# Fitting Antibody Loops to a Charged Helical Surface

The target, a VOC domain-containing protein, posed a problem of mixed chemistry. Its site spanned two helices and the adjoining loops, where acidic and basic side chains lay among small nonpolar patches and exposed backbone. A binder had to cover those patches without burying polar groups that lacked a partner.

Target sequence: MVVHTILYVADQKKSRDFYGALLGLDPVLDVPGMTEFKLSESHTLGLMPEAGIKRLLGDKIADPTKTNGIARAELYLHVENPDTMFAEALQLGARELSPVLERNWGDRAGYVLDFDGHVLAFSS

Starting antibody Fv: VH: QVQLVQSGAEVKKPGASVKVSCKASGYGFRYRRFNWMRQAPGQGLEWMGWILLALDATTYADKFQGRVTFTLDTSISTAYMELSRLRSDDTAVYYCARKDYSMNRPLAVYWGQGTLVTVSS VL: DVVMTQSPLSLPVTLGQPASISCRSSQSLLLSPNIYLLHWYLQKPGQSPQLLIYLASKRASGVPDRFSGSGSGTDFTLKISRVEAEDVGVYYCMQSVFDPYTFGQGTKLEIK

Residues are numbered sequentially along each chain, and those without a VH or VL label belong to the target. All structures and outcomes were computed, and none was checked by experiment. Each step was applied to the working design, the best one found up to that point.

## Step 1: VH position 28

The mutation VH Gly28→Leu, in CDR-H1, was predicted to be advantageous. The glycine had only grazed target Asp26, whereas leucine lay against Gly24 and Leu25 in the loop following the first helix. Elsewhere, VH Tyr31 gained contact with Asp17, although the losses included a salt bridge between VH Arg33 and Glu88. Covering the loop with a nonpolar side chain apparently outweighed those losses, and the leucine was kept.

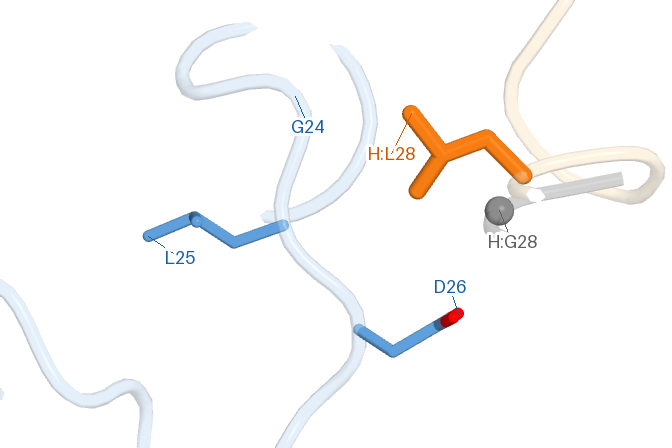
VH Gly28→Leu, with the old residue in gray, the new one in orange and target Gly24, Leu25 and Asp26 in blue. These views use one predicted model apiece and draw its polar contacts as dashes; the text goes by what most predictions agree on, which may be fewer bonds.

## Step 2: VH positions 101 and 103

In CDR-H3, VH Tyr101→Val + VH Met103→Ile was also predicted to be advantageous. Valine preserved the tyrosine's packing against Glu88 but gave up its contact with Leu22 and its hydrogen bond to the Ala21 backbone. Where methionine had rested only on Met85, isoleucine also reached Leu23 and Val79 and formed a backbone-to-backbone hydrogen bond with Leu23. A better fit to this hydrophobic patch may have offset the loss of the ring, but neither mutation was tested alone. Both entered the working design.

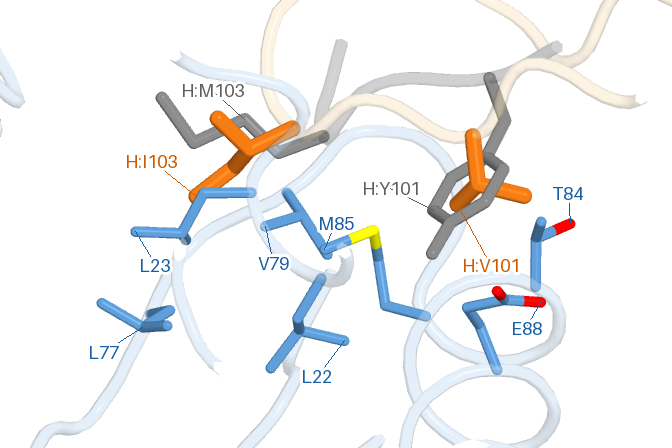
VH Tyr101→Val + VH Met103→Ile among target Leu22, Leu23, Val79, Met85 and Glu88.

## Step 3: VH position 32

VH Arg32→Trp was predicted to be damaging. This CDR-H1 arginine had lightly touched Ala21 and Gly24, while tryptophan found no lasting contact. Gains elsewhere, including a salt bridge from VH Asp56 to Lys13, did not compensate. The rigid indole may have suited this spot less well than a flexible polar chain, and arginine stayed.

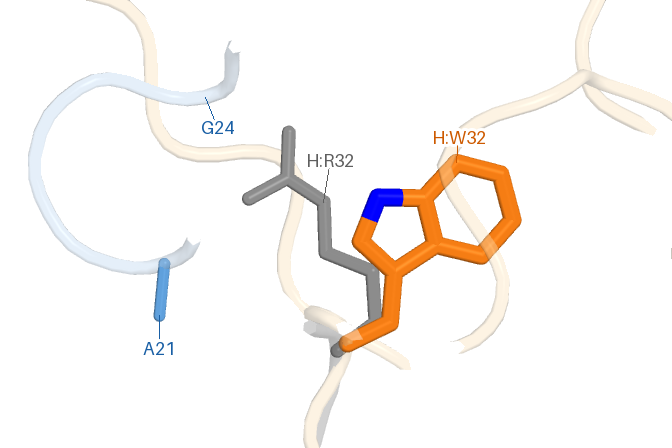
VH Arg32→Trp beside target Ala21 and Gly24.

## Step 4: VL positions 32 and 54

The pair VL Ser32→Gly + VL Tyr54→Arg was predicted to be severely damaging. The CDR-L1 serine had packed against Phe86, and the framework tyrosine had brushed Asn81 and Thr84. The variant could not be placed reliably on the target, so its contacts were unknown. A looser loop or the added charge could have been responsible, and both mutations were dropped.

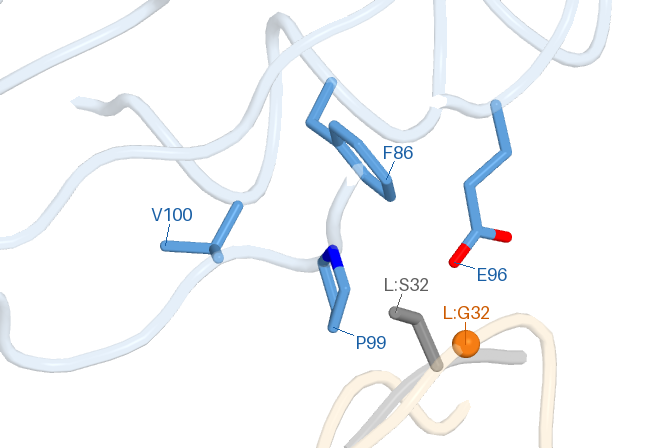
VL Ser32→Gly near target Phe86, Glu96 and Pro99.

## Step 5: VL positions 32 and 54

With VL Ser32→Tyr + VL Tyr54→Leu, the predicted effect was again severely damaging. No dependable binding geometry emerged, and the working design stood. Tyrosine might have crowded Phe86 where serine had fitted. However, this step and the previous one both removed the ring of VL Tyr54 as well, so neither position could be blamed alone.

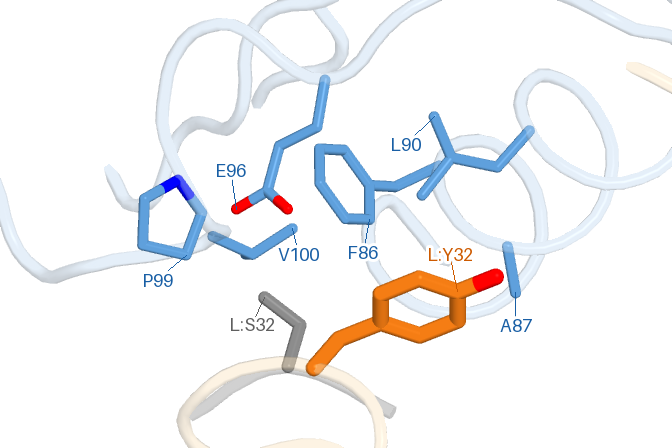
VL Ser32→Tyr near target Phe86, Ala87, Leu90 and Glu96.

## Step 6: VH positions 31 and 101

VH Tyr31→Glu + VH Val101→Arg was predicted to be strongly damaging and was discarded. The tyrosine had spread over Asp17, Gly20, Ala21 and Pro27, and the valine had leaned on Glu88. The variant's position was too uncertain to assign new contacts. Glutamate plausibly sacrificed broad packing while bringing negative charge near Asp17, and arginine may have been too bulky or costly to bury despite the nearby Glu88.

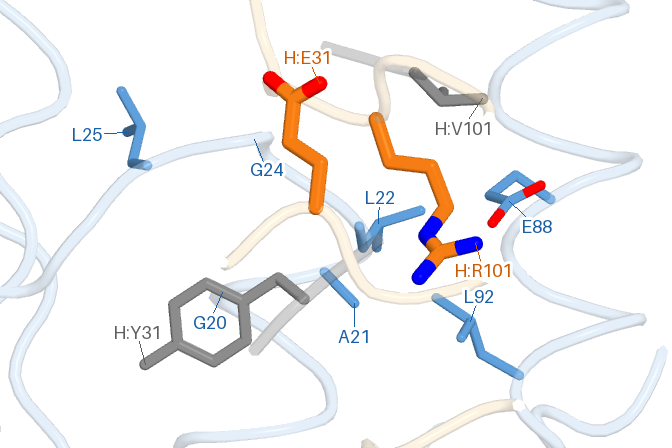
VH Tyr31→Glu + VH Val101→Arg, laid onto the earlier design's pose, with target Gly20, Ala21 and Glu88.

## Step 7: VL positions 35 and 101

Two conservative mutations, VL Ile35→Val + VL Tyr101→Phe, were together predicted to be damaging. In CDR-L1, isoleucine had packed against Asp83 and Phe86, but valine, one carbon smaller, merely grazed Asp83. Neither aromatic residue at VL position 101, in CDR-L3, made steady contact. Lost reach at VL position 35 was therefore the likelier cause, though an indirect effect of the other mutation remained possible. Neither was retained.

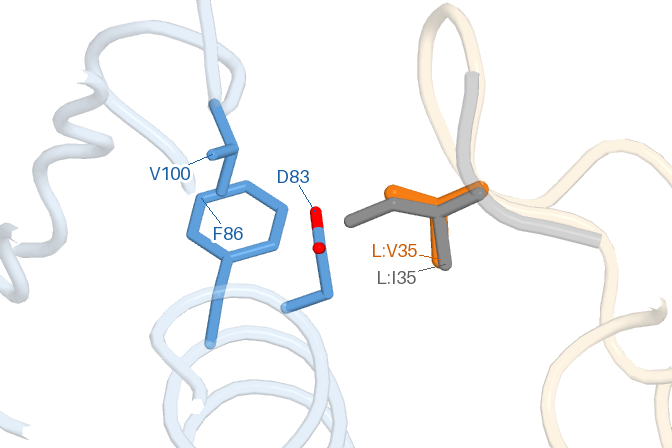
VL Ile35→Val beside target Asp83, Phe86 and Val100.

## Step 8: VH position 31 and VL position 35

The prediction for VH Tyr31→Asp + VL Ile35→Arg was that it would be severely damaging. Charged groups replaced both the ring covering Gly20 and Ala21 and the hydrocarbon against Phe86. No trustworthy model of the complex resulted, perhaps because nonpolar packing had been removed at two separate places. The working design was unchanged.

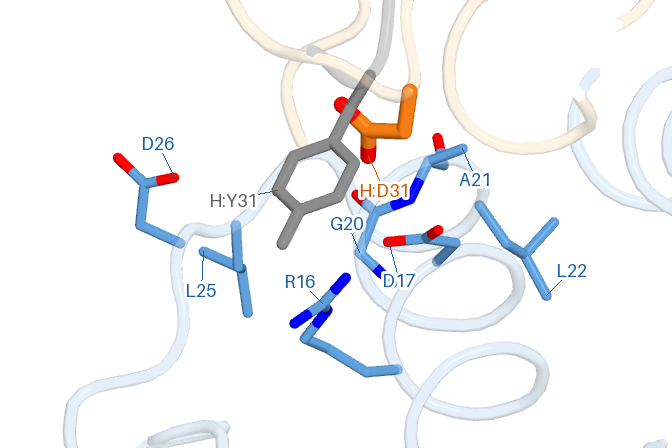
VH Tyr31→Asp, laid onto the earlier design's pose, with target Asp17, Gly20, Ala21 and Asp26.

## Step 9: VH position 28 and VL position 35

VH Leu28→Met + VL Ile35→Arg was likewise predicted to be severely damaging and was set aside. The leucine had covered Gly24, Leu25 and Asp26, but the variant's contacts could not be established. Because methionine was the milder substitution and the arginine recurred from step 8, suspicion fell on the arginine, although it was never isolated. The nearby Asp83 seemingly did not make this a good place for positive charge.

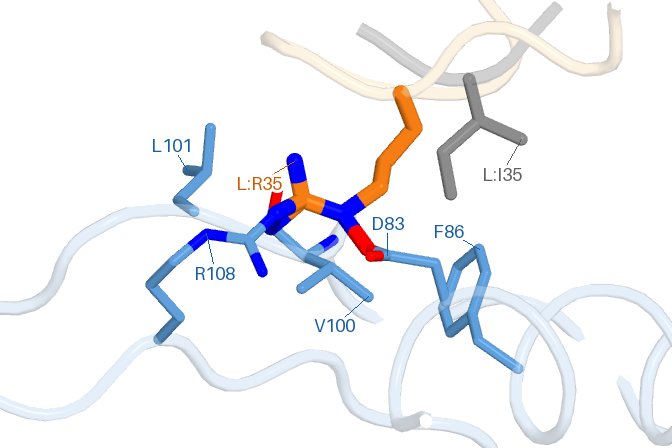
VL Ile35→Arg near target Asp83, Phe86 and Arg108.

## Step 10: VH position 107 and VL position 96

Combining VH Leu107→Ser + VL Ser96→Ala was predicted to be damaging. Before and after, the CDR-H3 residue only skimmed Thr84, and the CDR-L3 residue only skimmed Gln91. The contacts did not explain the result, and the original residues stayed.

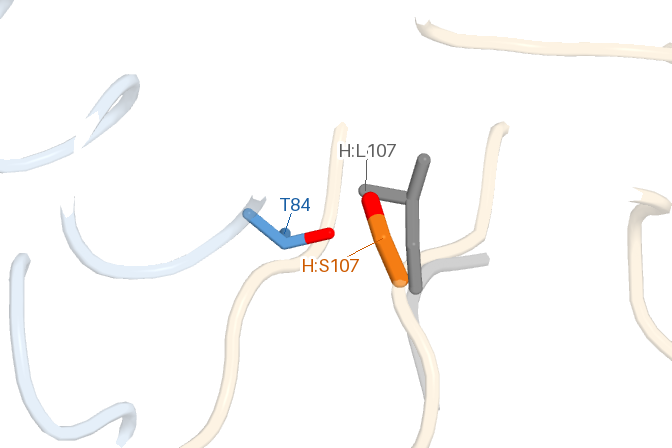
VH Leu107→Ser beside target Thr84.

## Step 11: VH positions 34 and 102

VH Phe34→Tyr + VH Ser102→Gly was predicted to be advantageous. Neither ring at the CDR-H1 position engaged the target steadily, and the CDR-H3 glycine merely added Leu22 to the serine's light contacts with Leu23, Gly24 and Met85.

The clearer changes were in neighbouring residues. VH Arg32 gained a hydrogen bond to the Ala21 backbone and VH Arg33 recovered its salt bridge with Glu88, although VH Arg30 came near the like-charged Lys13. One or both mutations may have helped the loops settle differently, and both were carried forward.

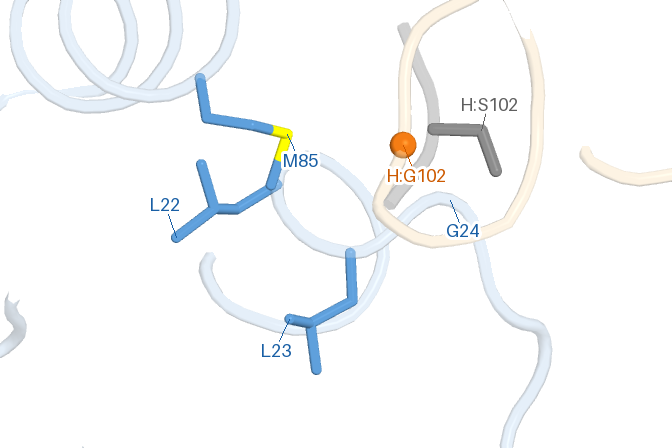
VH Ser102→Gly among target Leu22, Leu23, Gly24 and Met85.

## Step 12: VH positions 30 and 101

Against the new working design, VH Arg30→Lys + VH Val101→Asn was predicted to be strongly damaging. The arginine had formed a salt bridge with Asp17 despite lying near Lys13 and Arg16, but lysine held no steady contact. Asparagine exchanged valine's packing on Thr84 and Glu88 for glancing contacts. VH Arg32 and VH Leu55 also lost hydrogen bonds. Preserving charge and approximate size was apparently insufficient, and the pair was rejected.

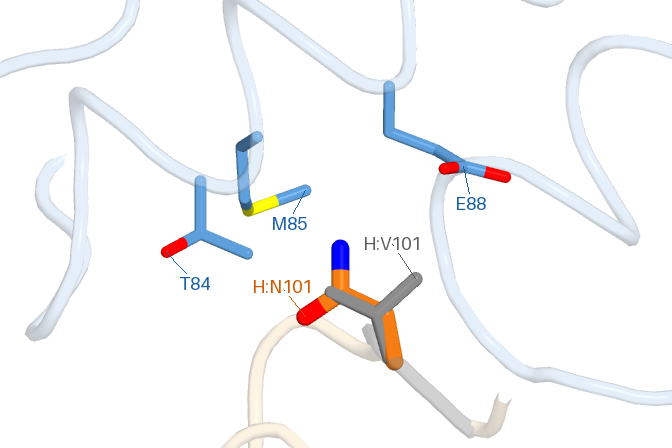
VH Val101→Asn beside target Thr84, Met85 and Glu88.

## Step 13: VH positions 30 and 31

VH Arg30→Lys + VH Tyr31→Ser was predicted to be severely damaging. Lysine lost the Asp17 salt bridge and only brushed Asp26, while serine retained just Ala21 from the tyrosine's broad footprint. VH Leu28 also lost its packing on Gly24 and Leu25, suggesting a wider loosening of CDR-H1. New hydrogen bonds from VH Arg105 and VL Ser96 did not rescue the variant, which was dropped.

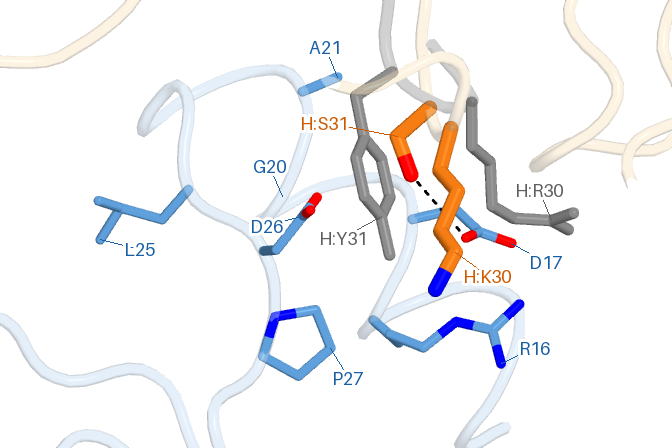
VH Arg30→Lys + VH Tyr31→Ser near target Asp17, Gly20, Ala21, Asp26 and Pro27.

## Step 14: VH position 55

In CDR-H2, VH Leu55→Met was predicted to be damaging. Leucine had packed against Lys14, Asp17 and Leu92, with a backbone hydrogen bond to Asp17. Methionine still packed against Asp17 and reached Phe115, but lost the rest. The branched side chain probably matched this surface better, and leucine was retained.

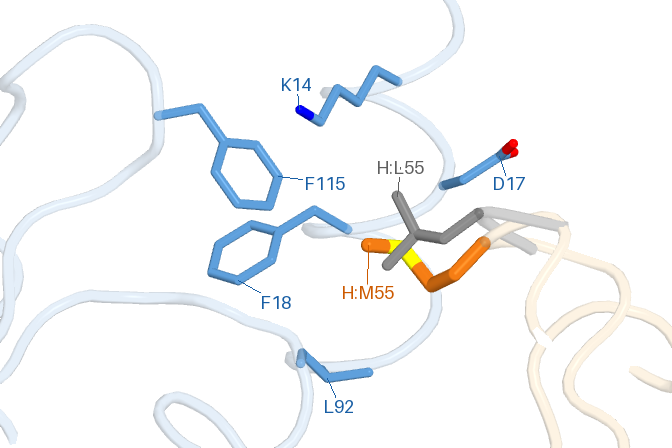
VH Leu55→Met among target Lys14, Asp17, Leu92 and Phe115.

## The resulting design

The best design came from step 11 and carried VH Gly28→Leu + VH Phe34→Tyr + VH Tyr101→Val + VH Ser102→Gly + VH Met103→Ile, with VL unchanged. Its interface was modelled with confidence and predicted to be far better than the starting one.

Final sequence: VH: QVQLVQSGAEVKKPGASVKVSCKASGYLFRYRRYNWMRQAPGQGLEWMGWILLALDATTYADKFQGRVTFTLDTSISTAYMELSRLRSDDTAVYYCARKDVGINRPLAVYWGQGTLVTVSS VL: DVVMTQSPLSLPVTLGQPASISCRSSQSLLLSPNIYLLHWYLQKPGQSPQLLIYLASKRASGVPDRFSGSGSGTDFTLKISRVEAEDVGVYYCMQSVFDPYTFGQGTKLEIK

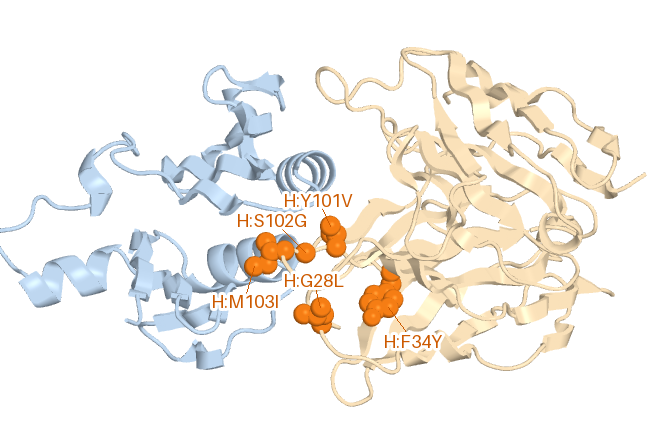
The whole final complex, with the target in pale blue, the binder in pale orange and side chains that differ from the start as orange spheres.

## What the target wanted from a binder

Along the first helix and its loop, the predictions favored broad packing from VH Leu28, Tyr31 and Leu55. In CDR-H3 they favored branched nonpolar residues, with VH Val101 against Thr84 and Glu88 and VH Ile103 against Leu23 and Val79. Near Phe86, they preferred the small, polar VL Ser32, which finally hydrogen-bonded to Glu96, and the full reach of VL Ile35.

Salt bridges complemented this packing, joining VH Arg30 to Asp17, VH Arg33 and VH Lys99 to Glu88, and VL Lys58 to Asp83. VH Arg32 and VH Ile103 hydrogen-bonded to the target backbone.

The predictions disfavored tryptophan at VH position 32 and methionine at VH position 55. On the less direct evidence of paired mutations, they also argued against removing the VH Tyr31 ring, exchanging VH Arg30 for lysine, replacing VL Ser32 and VL Tyr54 together, or putting charge at VH position 101 or VL position 35, even with an acidic target residue close by.